# Shaping a nanobody against a Bacteroidales deaminase

This site on a Bacteroidales deaminase poses a mixed chemical problem. Acidic side chains lie beside tyrosine rings and an accessible stretch of strand backbone. A binder has to cover the nonpolar surfaces while giving the polar groups partners to replace the water they lose.

Target sequence: MATVRIITAMTIDGFLPDADNPRMRWLMTDAKGVRFWHDIGTYTLEADYPVLDLVCDKGSTDKSCIYTAEVSDLDGMELMTRLFRYNIIDELVIHILPEIAGTGTRIFQNGTPSGWVLSKSTRFRNGICQNIYRRKA

Starting nanobody: QVQLVESGGGLVQPGGSLRLSCAASRSIRSLYYLGWYRQAPGKERESVASHRFGGSAEYADSVKGRFTISRDNAKNTVYLQMNSLKPEDTAVYYCTTKVNPRRDASWGQGTQVTVSS

Co-folded model of the target and the binder:
Amino acid sequence: MATVRIITAMTIDGFLPDADNPRMRWLMTDAKGVRFWHDIGTYTLEADYPVLDLVCDKGSTDKSCIYTAEVSDLDGMELMTRLFRYNIIDELVIHILPEIAGTGTRIFQNGTPSGWVLSKSTRFRNGICQNIYRRKA
Amino acid sequence: QVQLVESGGGLVQPGGSLRLSCAASRSIRSLYYLGWYRQAPGKERESVASHRFGGSAEYADSVKGRFTISRDNAKNTVYLQMNSLKPEDTAVYYCTTKVNPRRDASWGQGTQVTVSS
């Protein structure tokens, strides 16, 4: 079955970064950022994708294929909430910006309690740390 | 709403080739379904080629082995390679897509292909 992947960003203290944040703009536009994950065999989920259809399609889609949700705004967070509710997320790619917000919207405020295994961690030159987690079996 | 713009149509002799292009206003990585339809004068619009994400390409019997649907994610473009063209392939060709299983299809304006001696 296909993989369901979340790609997101947060501050050190777990908040959704502002869209005007220069590091957020870099992440969304640079080839090494979110766009790095767009290759052959990847489908980007939009906020209005019907999650029940995804549950069905995931099982009938080739295992080399990846459904990716880019969570960088409130619409993406609402999609992620539904993906957590149906327990179909296989992989989290989390970009930690080297900033403390202190307030705002917590990126995982509606996340379902779950265990994850860190599979890879990468530090970018601009101070962003990229952590890749897989769902614990 | 996805805006689609076709190009690459023209006049070609029988046995010739053309490649149609369809530029999309949003990333084609987020398009559930991509298709090419055609409509000849006085006839109903018919499916030519289609591809659902994660599935195999499907073709009308009349074009199998001659036409190929493909995509280039980097260029945000969908293609229809048409080889061994015949006069009966003369039609306006339309690009179509669905963003997800529930949304209505979006359509381009069409591009004319004429196969004539």

Every structure and binding effect described here is a computational prediction, not a measurement. Residues are numbered sequentially along each chain, without an antibody numbering scheme.

All three nanobody binding loops take part. CDR1 lies along target residues His38, Tyr43, Thr44 and Glu46. In CDR2, Phe53 rests against the target's Gly41, Thr42, Tyr43, Cys65 and Tyr67. CDR3 meets the target's Tyr43, Asp48, Tyr49, Pro50 and Asp53. Each nanobody mutant is made from, and compared with, the working design, meaning the best so far.

## Asparagine in place of Arg29

With asparagine at this CDR1 position, the mutant ranks about the same and is not kept. Arginine lies against target His38 and hydrogen-bonds to its backbone, whereas asparagine bonds to the backbone of target Thr42. Both pair backbone to backbone with target Thr44. Elsewhere, binder Arg103 gains a salt bridge to target Glu46, and binder Ser30 loses its bond to target Tyr43. Gains and losses may cancel.

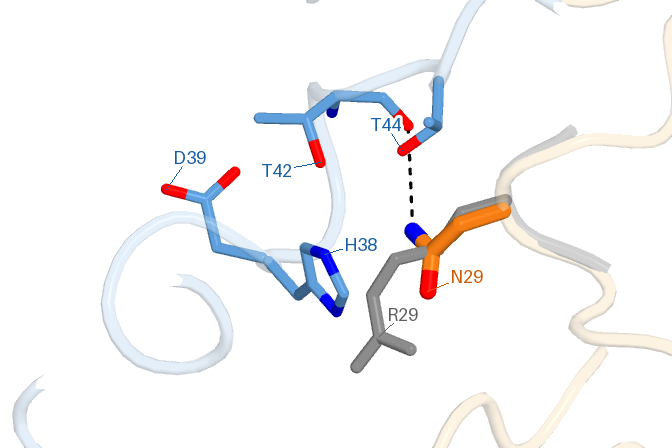
Asparagine (orange) in place of binder Arg29 (gray), with target His38, Asp39, Thr42 and Thr44 (blue). Here and below, any dashes link polar atoms that lie close in one sampled model; the text counts only contacts that most of the models share.

## Phenylalanine in place of Pro101

Phenylalanine here in CDR3 makes the modelled interaction weaker. Proline sits against target Tyr49 and Asp53, but the mutant cannot be placed reliably on the target. An aromatic ring could suit a neighbouring tyrosine, yet it cannot restrain the loop's backbone as proline does.

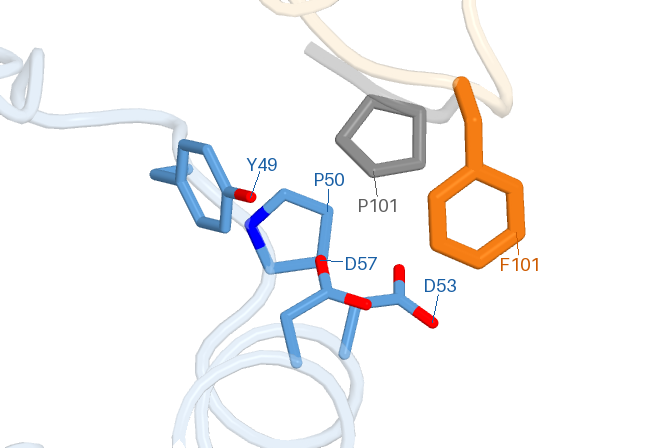
Phenylalanine in place of binder Pro101, overlaid on the earlier pose beside target Tyr49 and Asp53.

## Histidine in place of Pro101

Histidine at the same position also ranks lower. Its smaller, polar ring could in principle hydrogen-bond to target Asp53, but no dependable arrangement emerges to replace proline's packing. The shared cost may be the loss of proline itself.

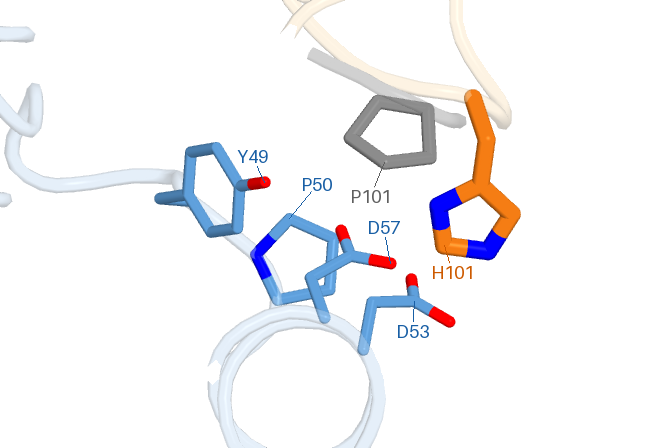
Histidine in place of binder Pro101, overlaid on the earlier pose beside target Tyr49 and Asp53.

## Valine in place of Leu31

Predicted affinity is lower with valine at this CDR1 position. Leucine only grazes target Tyr43, and the mutant's placement is uncertain, so the contacts do not explain the loss.

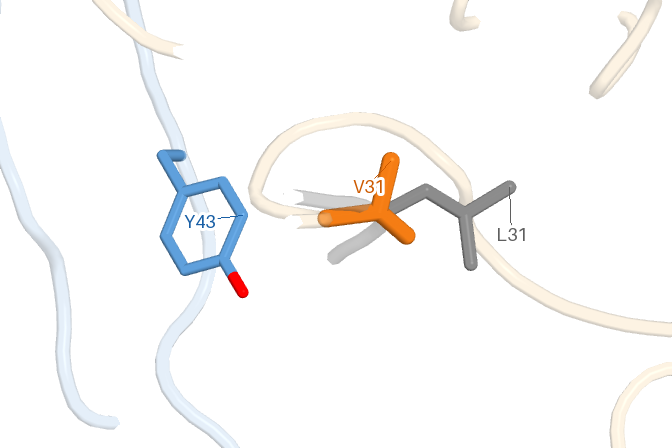
Valine in place of binder Leu31, overlaid on the earlier pose beside target Tyr43.

## Lysine in place of Tyr32

This CDR1 lysine mutant is expected to be a weaker binder. The original tyrosine makes only glancing contact with target Tyr43, Tyr49 and Asp57, and lysine's contacts cannot be assigned. A nearby acid is apparently not enough to make a flexible cation a good substitute for the ring.

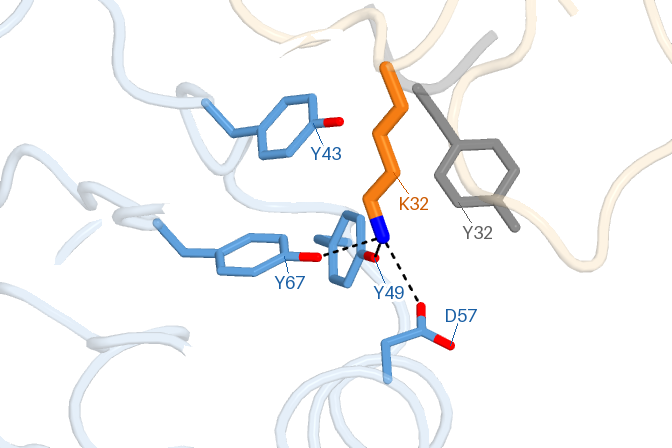
Lysine in place of binder Tyr32, with target Tyr43, Tyr49, Asp57 and Tyr67.

## Arginine in place of Ser30

The modelled interaction gets weaker with arginine at this CDR1 position. Serine fits against target Glu46 and hydrogen-bonds to it, while its backbone bonds to target Tyr43. Arginine could pair with glutamate, but the mutant finds no well-defined position, perhaps because the space suits a short side chain.

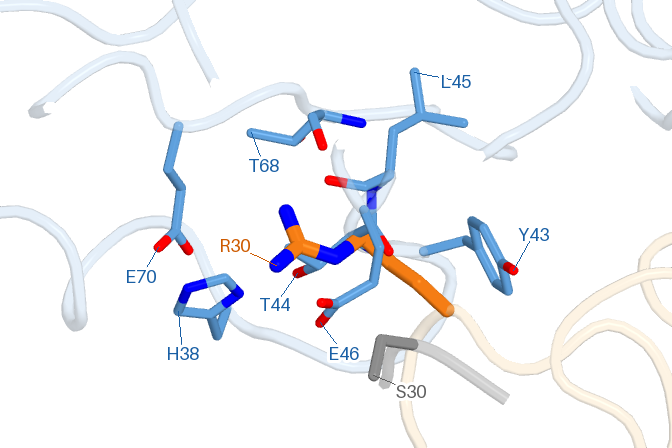
Arginine in place of binder Ser30, overlaid on the earlier pose near target Tyr43, Thr44 and Glu46.

## Glutamate in place of Arg52

Reversing this CDR2 charge gives a mutant that ranks lower. Arginine only brushes target Asp57, Ser60, Thr61 and Tyr67, and the mutant's geometry is unresolved. Repulsion between the new glutamate and target Asp57 is one possible cause.

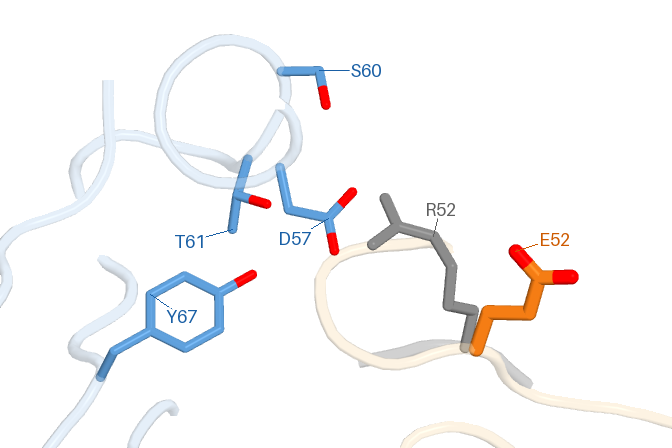
Glutamate in place of binder Arg52, overlaid on the earlier pose near target Asp57, Ser60, Thr61 and Tyr67.

## Alanine in place of Pro101

Alanine in this CDR3 position lowers predicted affinity. No trustworthy contacts replace those of proline with target Tyr49 and Asp53. Since a small residue loses ground just as the large ones do, crowding alone is an unlikely explanation. Proline's ring probably helps shape the loop.

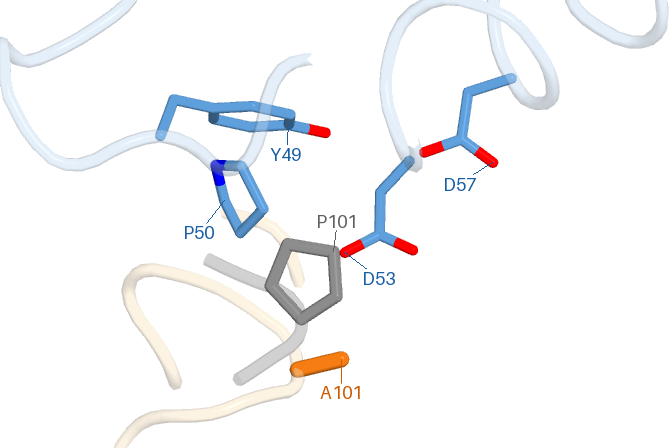
Alanine in place of binder Pro101, overlaid on the earlier pose beside target Tyr49 and Asp53.

## Isoleucine in place of Arg102

With isoleucine here in CDR3, the nanobody is expected to be a weaker binder. Arginine both leans on target Pro50 and forms a salt bridge with target Asp53. The mutant has no reliable placement, but isoleucine could supply only the packing, which suggests that the charge matters.

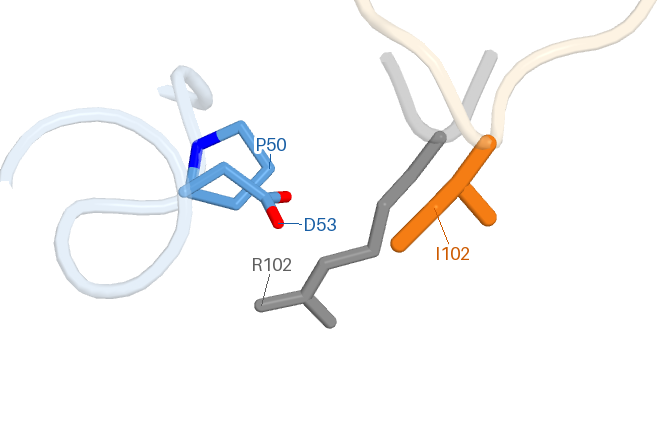
Isoleucine in place of binder Arg102, overlaid on the earlier pose beside target Pro50 and Asp53.

## Histidine in place of Arg26

Predicted affinity is essentially unchanged by histidine at this CDR1 position. Arginine's salt bridge to target Glu46 disappears, and histidine makes no lasting contact. A salt bridge can be worth little when water solvates its partners nearly as well, which may apply here. The starting nanobody remains the working design.

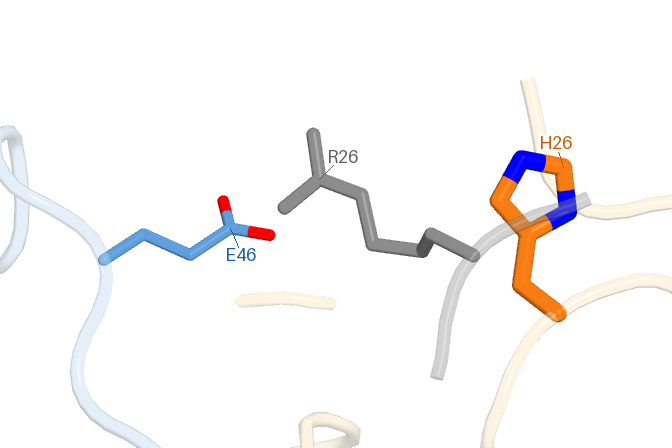
Histidine in place of binder Arg26, with target Glu46.

## Isoleucine in place of Val99

The modelled interaction gets far stronger with isoleucine at this CDR3 position, and the mutant becomes the working design. Isoleucine keeps valine's backbone hydrogen bond to target Tyr43 and, being one carbon larger, also reaches target Pro50.

The nanobody shifts as well. Its Arg26 switches salt-bridge partners from target Glu46 to Asp48, its Ser30 gains a hydrogen bond to the backbone of target Thr44, and its Asn100 gains one to target Tyr49. Binder Asn100 and Pro101 lose their packing against target Pro50 and Tyr49, respectively. The benefit may owe as much to this resettling as to the new nonpolar contact.

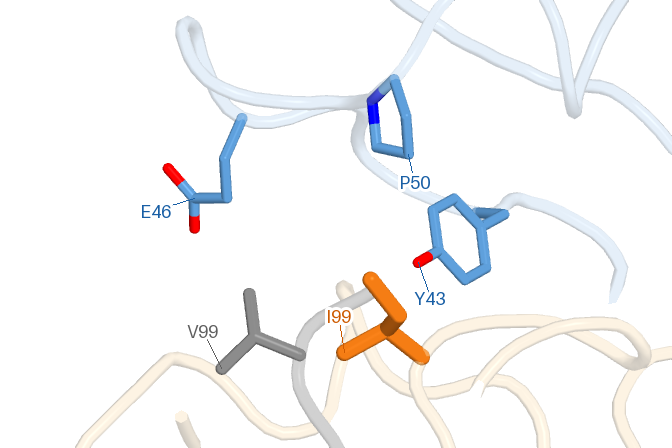
Isoleucine in place of binder Val99, with target Tyr43, Glu46 and Pro50.

## Lysine in place of Arg29

This CDR1 lysine mutant ranks far lower than the new working design. Arginine now rests on target His38 and hydrogen-bonds to target Thr44 in addition to their backbone pairing. The mutant's placement is unclear. Positive charge alone seems insufficient, yet neutral asparagine is tolerated in the starting design. Hydrogen-bond geometry, or the shifted pose, may account for the difference.

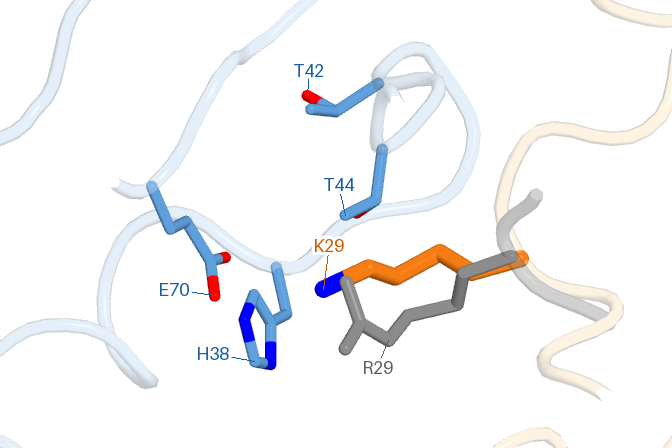
Lysine in place of binder Arg29, overlaid on the earlier pose near target His38, Thr42, Thr44 and Glu70.

## Serine in place of Arg102

Predicted affinity is much lower with serine here. In the shifted pose, this CDR3 arginine lies along the target helix at Asp53, Cys56 and Asp57, forming a salt bridge with the last. The mutant settles into no clear arrangement. Like isoleucine, serine lacks the reach and charge that this acidic helix appears to favor.

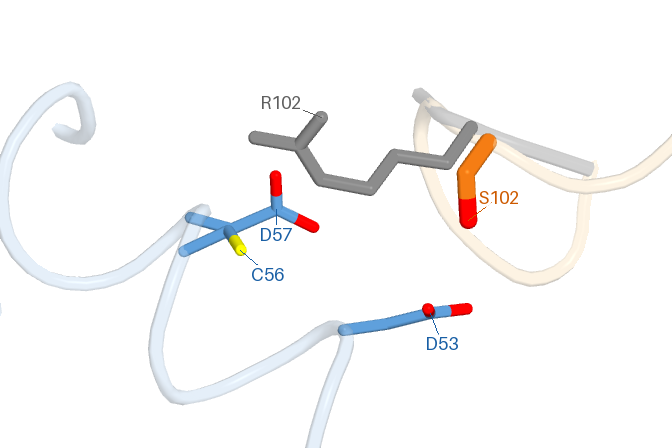
Serine in place of binder Arg102, overlaid on the earlier pose beside target Asp53, Cys56 and Asp57.

## Tryptophan in place of Leu31

Tryptophan at this CDR1 position is expected to give a far weaker binder. Leucine still only skims target Tyr43, and the mutant's contacts are uncertain, so the interface offers no explanation. With both smaller and larger replacements disfavored, leucine may be supporting the loop's own structure.

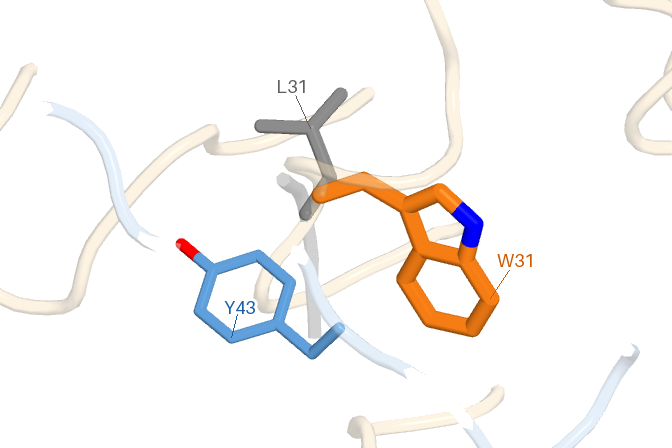
Tryptophan in place of binder Leu31, with target Tyr43.

## Arginine in place of Ser30, alongside Ile99

Repeated in the current working design, this change makes the modelled interaction much weaker. Serine now bonds to the backbone of target Thr44 as well as to target Tyr43 and Glu46. Arginine again leaves the complex poorly defined, plausibly because its bulk disrupts this close network.

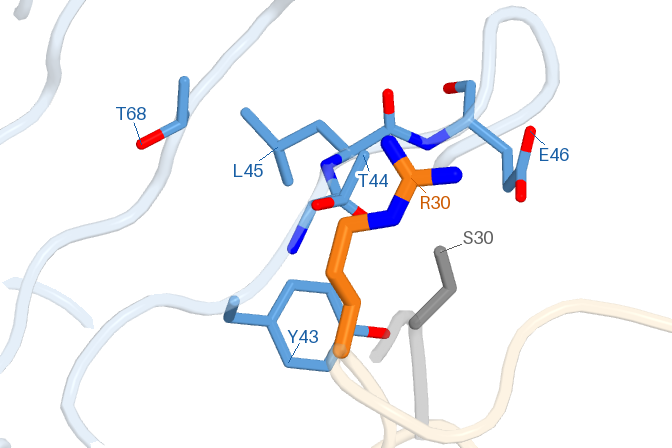
Arginine in place of binder Ser30, overlaid on the earlier pose near target Tyr43, Thr44 and Glu46.

## Serine in place of Asn100

With serine at this CDR3 position, the mutant ranks higher and becomes the working design. Asparagine touches and hydrogen-bonds to target Tyr49 and Asp53. Serine keeps the packing and the bond to Asp53, but drops the bond to Tyr49. Binder Ile99 also loses contact with target Pro50. These losses do not explain the gain, though a shorter side chain may fit more easily.

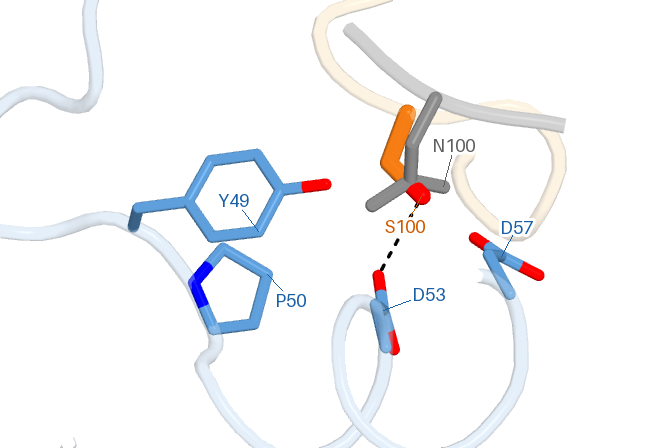
Serine in place of binder Asn100, with target Tyr49, Pro50, Asp53 and Asp57.

## What this target wants from a binder

The best design overall has isoleucine in place of Val99 and serine in place of Asn100. It ranks far higher than the start, and its interface is predicted with moderate confidence.

Final nanobody: QVQLVESGGGLVQPGGSLRLSCAASRSIRSLYYLGWYRQAPGKERESVASHRFGGSAEYADSVKGRFTISRDNAKNTVYLQMNSLKPEDTAVYYCTTKISPRRDASWGQGTQVTVSS

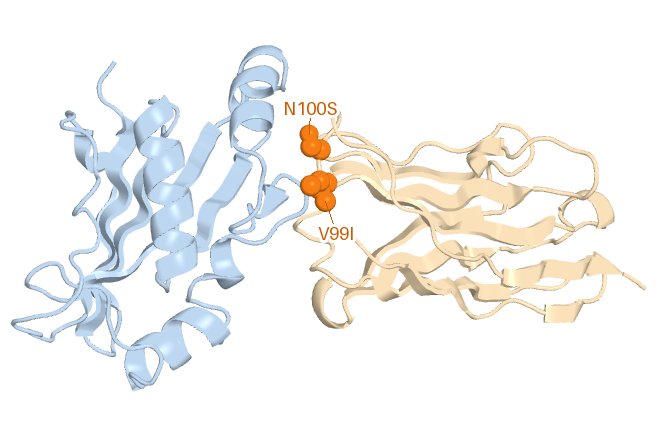
The final complex, with the target pale blue, the binder pale orange, and binder side chains Ile99 and Ser100 as orange spheres.

In CDR3, the predictions favor nonpolar isoleucine at 99, a small hydrogen-bonding residue at 100 facing target Asp53, proline at 101, and a long, positive arginine at 102 reaching target Asp57. In CDR1, they favor a compact serine at 30 beside target Glu46, and arginine over lysine at 29 against target His38 and Thr44. Binder Phe53 covers the patch around target Tyr43 and Tyr67, and binder Arg103 pairs with target Asp53, although neither position is tested.

The predictions argue against adding positive charge at binder positions 30 or 32 merely because acids are near, reversing the charge at 52, or removing it at 102. They also favor retaining the binder's Leu31 and Tyr32, whose light contact with the target does not make them free to change.